Designing a nanobody against a DPANN transposase IS200-like domain

How do you cover a protein surface where acidic side chains lie among hydrophobic ones? Burying nonpolar surface generally pays, but taking water away from a carboxylate carries a cost. That was the problem at this site on a transposase IS200-like domain-containing protein from the DPANN group.

Target sequence: METKYKHYRNSVGNGLRNVQITTKCRYRMMRKERIATYCKVSIEEACKKHKIEIVILKVLPEHSHLMVDIPRTMSDSKLMQILKGLSAFILFRLCPNLRKRYPKGHFWSDGYFCEGVGVNDFEKVYNYIEKQEEHHGLA

Starting nanobody: EVQLVESGGGLVQPGGSLTLSCAASGFTFSINAMAWYRQAPGKKRELVAFIRRNGNTNYMDSVKGRFTISRDNAKNSVYLQMNSLRAEDTAVYYCAAFSYRLQRRSWGQGTLVTVSS

Here is the predicted structure of the unmutated complex.
Amino acid sequence: METKYKHYRNSVGNGLRNVQITTKCRYRMMRKERIATYCKVSIEEACKKHKIEIVILKVLPEHSHLMVDIPRTMSDSKLMQILKGLSAFILFRLCPNLRKRYPKGHFWSDGYFCEGVGVNDFEKVYNYIEKQEEHHGLA
Amino acid sequence: EVQLVESGGGLVQPGGSLTLSCAASGFTFSINAMAWYRQAPGKKRELVAFIRRNGNTNYMDSVKGRFTISRDNAKNSVYLQMNSLRAEDTAVYYCAAFSYRLQRRSWGQGTLVTVSS
């Protein structure tokens, strides 16, 4: 579940997706609780704007891992534009000082992981996300 | 404190029907996904049916067409209608809440369903 390579899968009959996005250059910006909170809120707001239901969301020092349910008309490509692009846009509005680190506005790395979640795989995926400790490097 | 109380389990003959109920308290029910799981003796606990806050559902393949998960947000309750029961459906059935706020699942105590002649 921690693989970094892209997976594309048509999710016939369900909208559940296992998603991981990583900060640009894997900077540990979200090690700081204040930044992690802004990131969480930004992802939540981006999802709310597009009727994406978040099942579980973990914000770790250098990546975010989540399971979402997307509308049946939404492609995986569109989901990723929202999760990476719109969330970053909202994040920079909430925390403008981040522009000093990211002057071109690219908070998230270009790569991502997105895979459909079937019922048979649900338990493994959910357990994996649930057990991740959000501020791993801080303890 | 999240509390989930299952009821409706019992002994039923193959081909019969049961309705399981789960009363929830201690959290905002309407904004959380809910599920039914089951665990037969000697087996891992497995997801049976999953219902999101938006009403979308998923079912394990072996129960599709026979089981229906539903929710009543006004009663803070989730239900599992089980029809055409088979011996392999014998298990302890657990209600689960996917607490977004707590970043974890909460579990009920379980209710036993036995399908036997």

All structures and effects here were computed rather than measured, with each outcome drawn from a comparison of predicted interfaces. Numbering is sequential along each chain, not by an antibody scheme. Mutations were always in the binder, and each step was made on the running best and compared with it.

In step 1, predicted affinity following R53A+F98Y turned out about unchanged. In CDR2, alanine gave up the arginine's packing against target E53 but kept the backbone hydrogen bond to it. In CDR3, tyrosine lay against target F122 and Y126 as phenylalanine had, suggesting room for the extra hydroxyl. The starting design remained the running best.

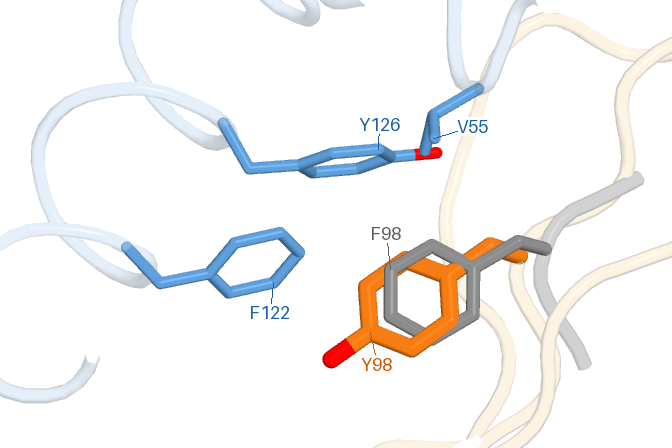
F98Y beside target V55, F122 and Y126, with the old side chain gray, the new one orange and target residues blue. In every panel, a dashed line is a polar contact in that particular model; only those that persist from model to model count as bonds in the text.

In step 2, under the F50I+N58P variant, the modelled interaction was disfavoured. The ring of F50 in CDR2 had spanned target L16, V55 and F122, whereas the smaller isoleucine reached only F122. Proline preserved the contact with target V119, but nearby binder N54 lost its backbone hydrogen bond to target E53. Either thinner hydrophobic coverage or a constrained backbone could have been responsible, and neither mutation was kept.

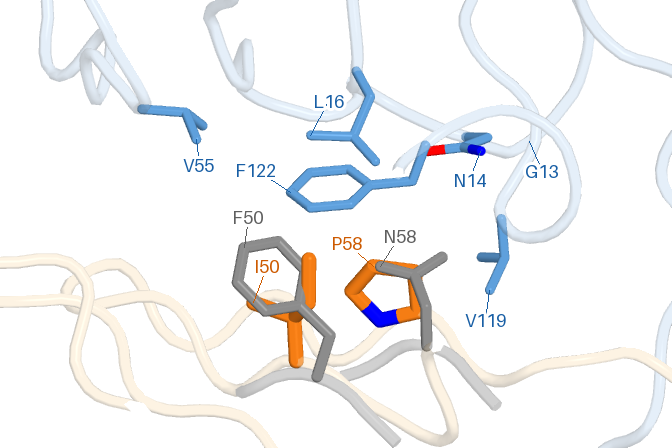
F50I+N58P with target L16, V55, V119 and F122.

Step 3 brought R53N+Q103G, which improved predicted binding. Position 53 again kept only its backbone bond to target E53. In CDR3, the glutamine's hydrogen bond to the backbone of target L57 gave way to one from the glycine backbone to target K58. Binder Y100 gained packing against target V55, and binder R101 gained a backbone hydrogen bond to target K40 and a salt bridge with target E44. Glycine's flexibility may have let the loop settle, though its effect was not isolated. Both mutations entered the running best.

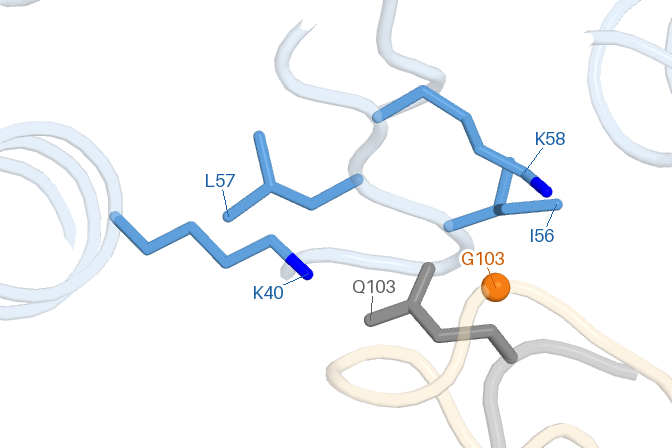
Q103G with target K40, I56, L57 and K58.

In step 4, computed affinity following F98P was far lower. The aromatic contact with target F122 and Y126 disappeared, and the nanobody adopted a different pose, with a main-chain hydrogen bond between the proline and target L57. Proline both removes the aromatic ring and restricts the backbone, and either could have unsettled CDR3. F98 stayed.

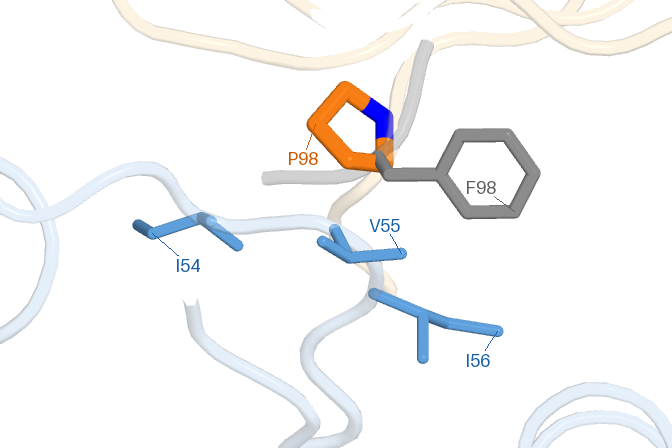
F98P with target I54, V55 and I56, the old binder laid onto the new pose.

In step 5, under N53A, the predicted interaction was favoured. Both residues made the same backbone hydrogen bond to target E53, so the contacts did not explain the gain. A53 was carried forward in the new running best.

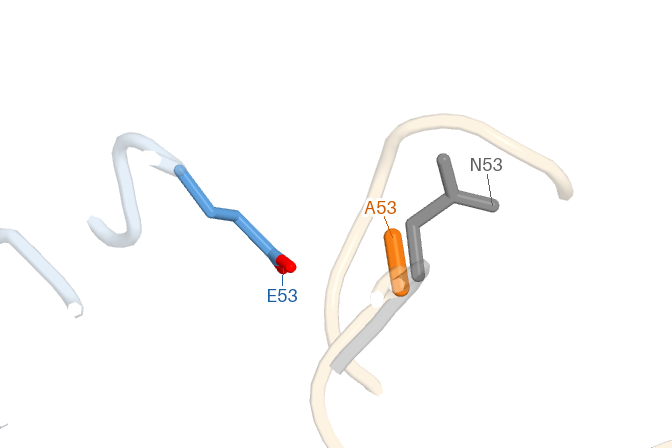
N53A beside target E53.

Step 6 tried A33G+R104L, which greatly worsened modelled binding. Position 33 in CDR1 only grazed target E53 before and after. In CDR3, R104 had rested against target E130, while leucine merely brushed that residue and target Y126. Binder Y100 also came off target V55. Leucine is plausibly a poorer neighbour for a carboxylate, but glycine might also have loosened CDR1. The pair was discarded.

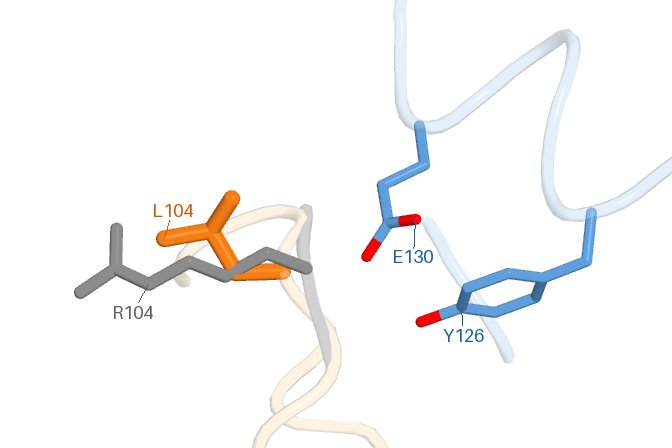
R104L with target Y126 and E130.

In step 7, expected affinity following N56R+F98A came out far lower. N56 in CDR2 had hydrogen-bonded to target D69, and binder F98 had covered target F122 and Y126. The variant could not be placed reliably, leaving no new contacts to interpret. Stripping the ring from that aromatic patch was one plausible cause. The running best stood.

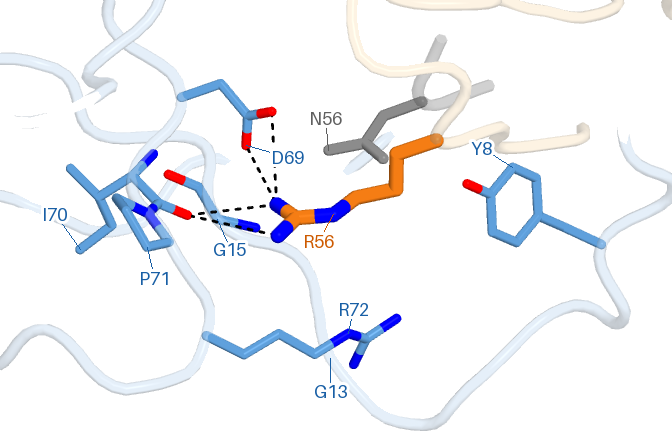
N56R with target D69, I70, P71 and R72.

In step 8, with N56R+S99I, interaction with the target was predicted to be favoured. Where asparagine had offered a hydrogen bond, arginine lay against target D69, formed a salt bridge with it and bonded to the backbone of target I70, despite the like charge of target R72 nearby. Binder A53 gained packing against target E53, and binder R105 a backbone bond to target Y126. Position 99 in CDR3 had no persistent contact either way, though it could have helped indirectly. Both mutations joined the running best, which pointed to F98A as the likelier problem in step 7.

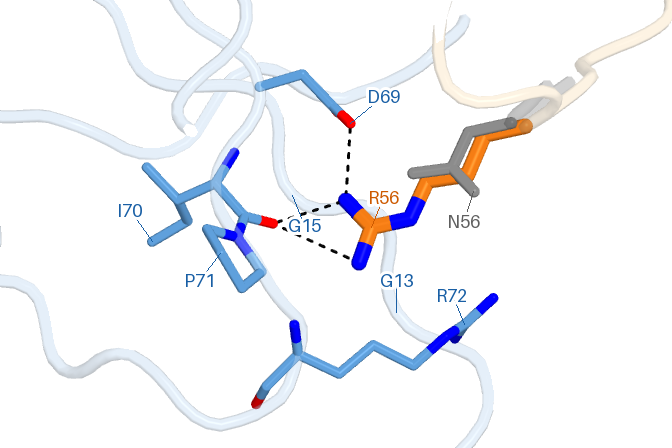
N56R among target G13, G15, D69, I70, P71 and R72.

Step 9 introduced F50Y+R56K, which weakened computed binding. Tyrosine held on to target F122 but lost target L16, perhaps because a hydroxyl suited that nonpolar spot poorly. Lysine kept the salt bridge with target D69 but not the bond to the backbone of target I70, which arginine's broader guanidinium group may reach more easily. Either loss could have mattered, and both mutations were dropped.

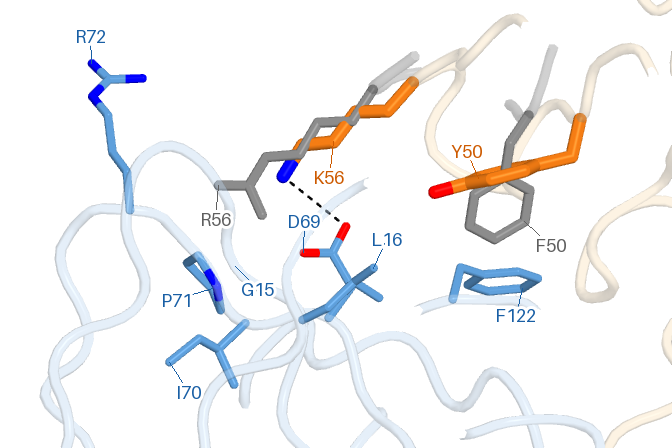
F50Y+R56K with target L16, D69, I70, R72 and F122.

In step 10, predicted affinity following Y100V+R105Q turned out much lower. Y100 in CDR3 had covered target E44, I54, V55 and I56 and paired its backbone with target L57, while valine reached only I54 and V55. Further along the loop, glutamine lost the arginine's salt bridges with target E123 and E130 and its hydrogen bond to target N127. Packing and charge pairing were lost together, so their costs could not be separated. Neither change was retained.

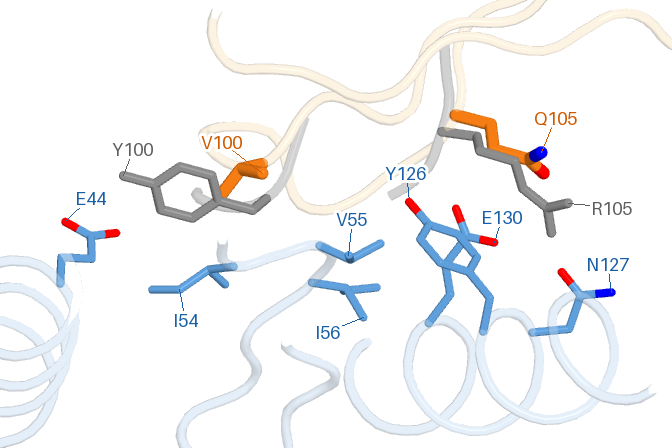
Y100V+R105Q with target E44, I54, V55, I56, Y126, N127 and E130.

In step 11, under the R52H+R105I variant, the modelled interaction was strongly disfavoured. R52 in CDR2 had formed a salt bridge with target D69, and binder R105 had bridged target E123 and E130. No dependable pose emerged. Histidine is mostly neutral and isoleucine nonpolar, so the variant probably matched these acidic patches less well. It was set aside.

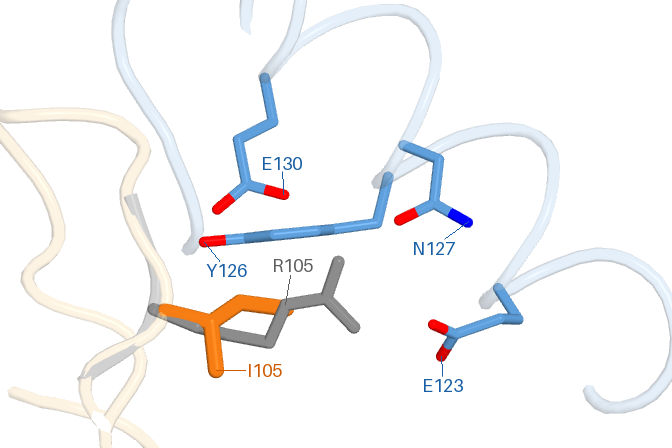
R105I with target E123, Y126, N127 and E130, the variant laid onto the earlier design's pose.

Step 12 made Y100E+R105N, which sharply worsened predicted binding. Again the binder's placement was too uncertain to give contacts. In the earlier pose, glutamate would have put negative charge beside target E44 and a hydrophobic strand, while asparagine could not have replaced the salt bridges to the target helix. The running best was unchanged.

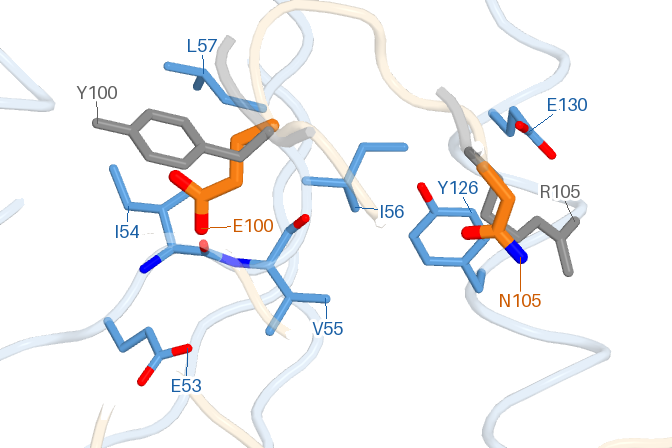
Y100E+R105N laid onto the earlier design's pose, with target I54, V55, I56, Y126 and E130.

In step 13, computed affinity following F98M+L102H was about the same. Methionine sat against target F122 and Y126 as phenylalanine had, suggesting that a large, flexible nonpolar side chain could stand in for the ring. Position 102 in CDR3 made no lasting target contact as either residue. The pair was not adopted.

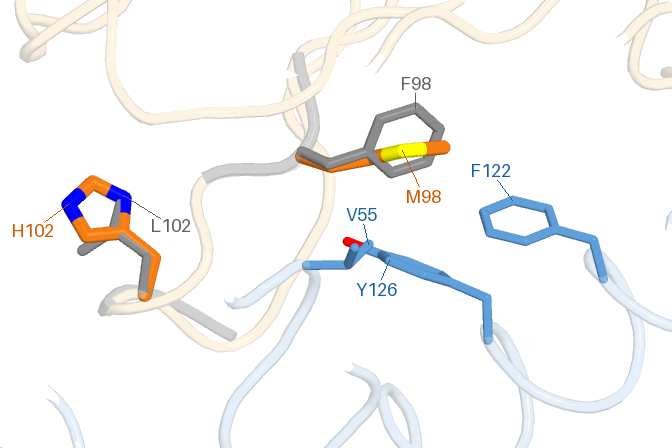
F98M+L102H with target V55, F122 and Y126.

In step 14, under R56Q+R105K, the predicted interaction was heavily disfavoured. Glutamine only skimmed target V12, G13 and D69, giving up the salt bridge and the bond to target I70. Lysine retained contacts with target Y126, N127 and E130 but lost target E123, so charge alone did not reproduce the arginine's reach. Both sites may have contributed, and both arginines stayed.

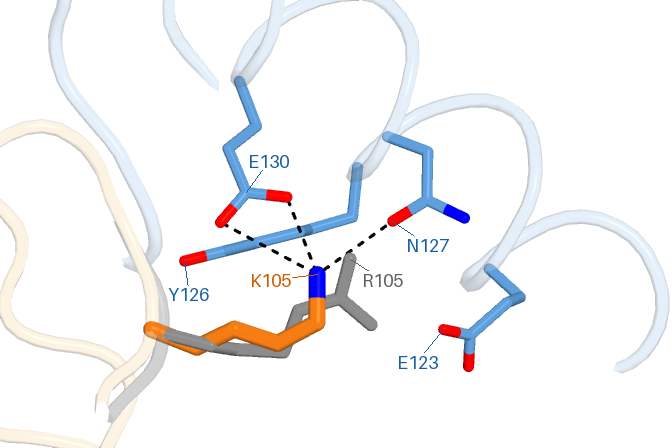
R105K with target E123, Y126, N127 and E130.

Step 15 tested N54R+F98P, which made modelled binding far worse. N54 in CDR2 had hydrogen-bonded to target E53 and D69. In an altered pose, arginine paired with E53 and bonded to the backbone of target K51, while proline met target I56, L57 and Y126 but missed F122. F98P alone had already done similar damage, so little could be concluded about N54R. Neither was kept.

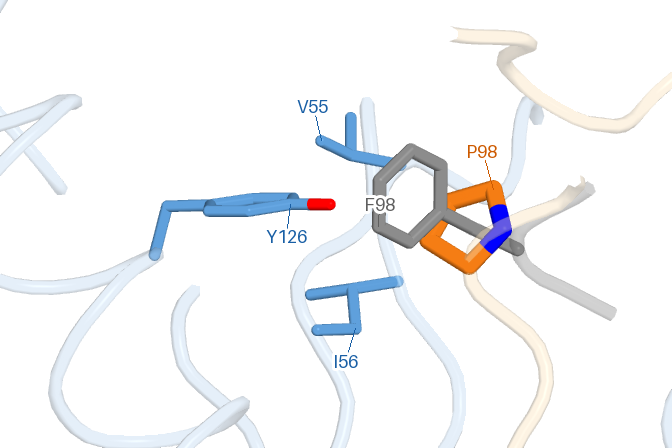
F98P with target V55, I56 and Y126, the old binder laid onto the new pose.

In step 16, expected affinity following R52K+R101K came out lower. Binder K52 preserved the packing and the salt bridge with target D69. In CDR3, however, K101 hardly reached target K40 and E44, losing the backbone bond and salt bridge there. Binder N54, R56 and Y100 also shed contacts. Position 101 looked the likelier cause, though it was not tested alone, and the running best stood.

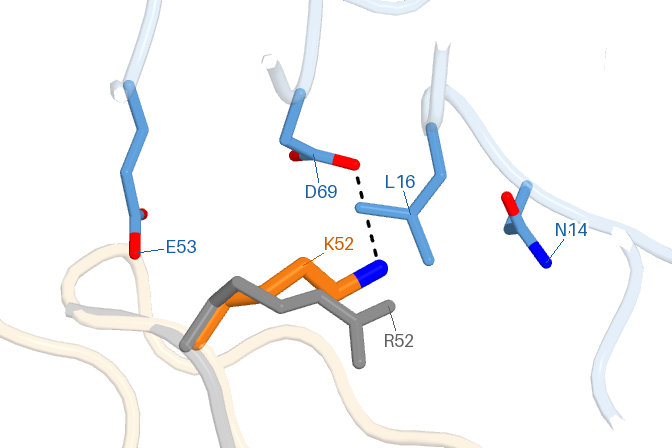
R52K with target N14, L16, E53 and D69.

In step 17, under the I31G+R52Q variant, the computed interaction was essentially unaffected. I31 in CDR1 had only brushed target E53 and I54, so glycine had little contact to lose. Glutamine replaced the salt bridge to target D69 with a hydrogen bond. Meanwhile binder M60 gained packing against target V119, and binder Y100 a hydrogen bond to target E44. The charge at 52 seemed dispensable here, perhaps because binder R56 also paired with D69. The variant was not carried forward.

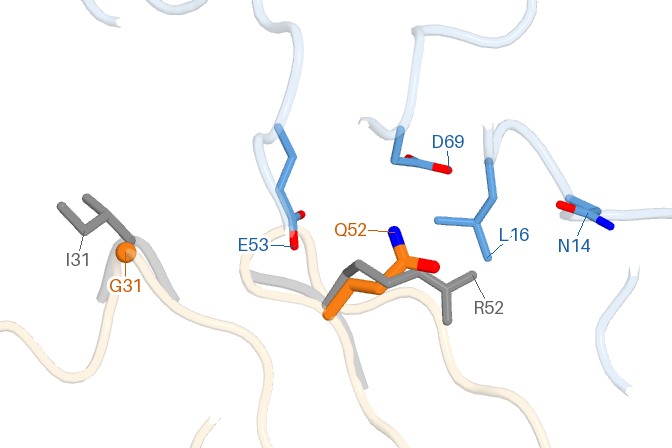
I31G+R52Q with target N14, L16, E53 and D69.

Step 18 was F98I, which worsened predicted binding. Isoleucine touched target V55 and Y126 but no longer F122, and new hydrogen bonds from binder R52 and R56 to the backbone of target N14 did not compensate. The tolerated tyrosine and methionine had both reached target F122 and Y126, suggesting that spanning the two rings mattered more than hydrophobicity alone. F98 was retained.

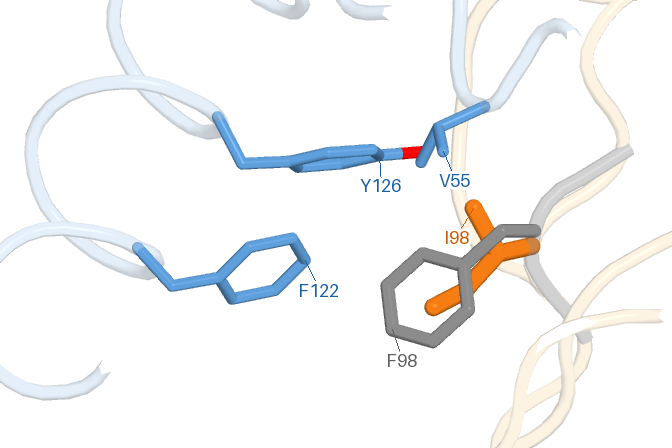
F98I with target V55, F122 and Y126.

The overall best was the design from step 8, R53A+N56R+S99I+Q103G relative to the start. It was predicted to bind far better than the starting nanobody, with a confidently modelled interface.

Final nanobody: EVQLVESGGGLVQPGGSLTLSCAASGFTFSINAMAWYRQAPGKKRELVAFIRANGRTNYMDSVKGRFTISRDNAKNSVYLQMNSLRAEDTAVYYCAAFIYRLGRRSWGQGTLVTVSS

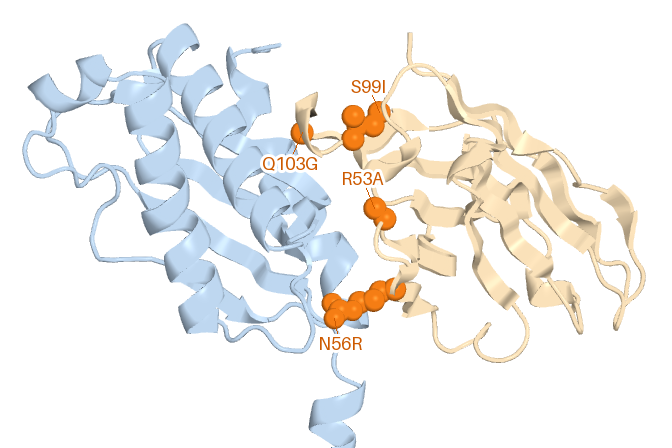
The whole final complex, with the target pale blue, the binder pale orange and side chains that differ from the start as orange spheres.

For this target, the predictions favoured a hydrophobic centre flanked by arginines. In the centre, that meant phenylalanine at binder position 50 against target L16 and F122, a side chain at 98 able to span target F122 and Y126 (phenylalanine, tyrosine or methionine), and binder Y100 along the target strand from I54 to L57. Around it, binder R56 paired with target D69, binder R101 with target E44, and binder R105 with target E123 and E130, with binder R104 alongside. Alanine was preferred to asparagine at 53, glycine at 103 and isoleucine at 99 accompanied gains, and a neutral hydrogen-bond donor appeared sufficient at 52.

The predictions argued most directly against proline or isoleucine at 98. With less certainty, because those mutations came in pairs, they also argued against alanine at 98, replacing F50, a small or acidic residue at 100, and exchanging the arginines at 56, 101, 104 and 105, even for lysine where that was tried.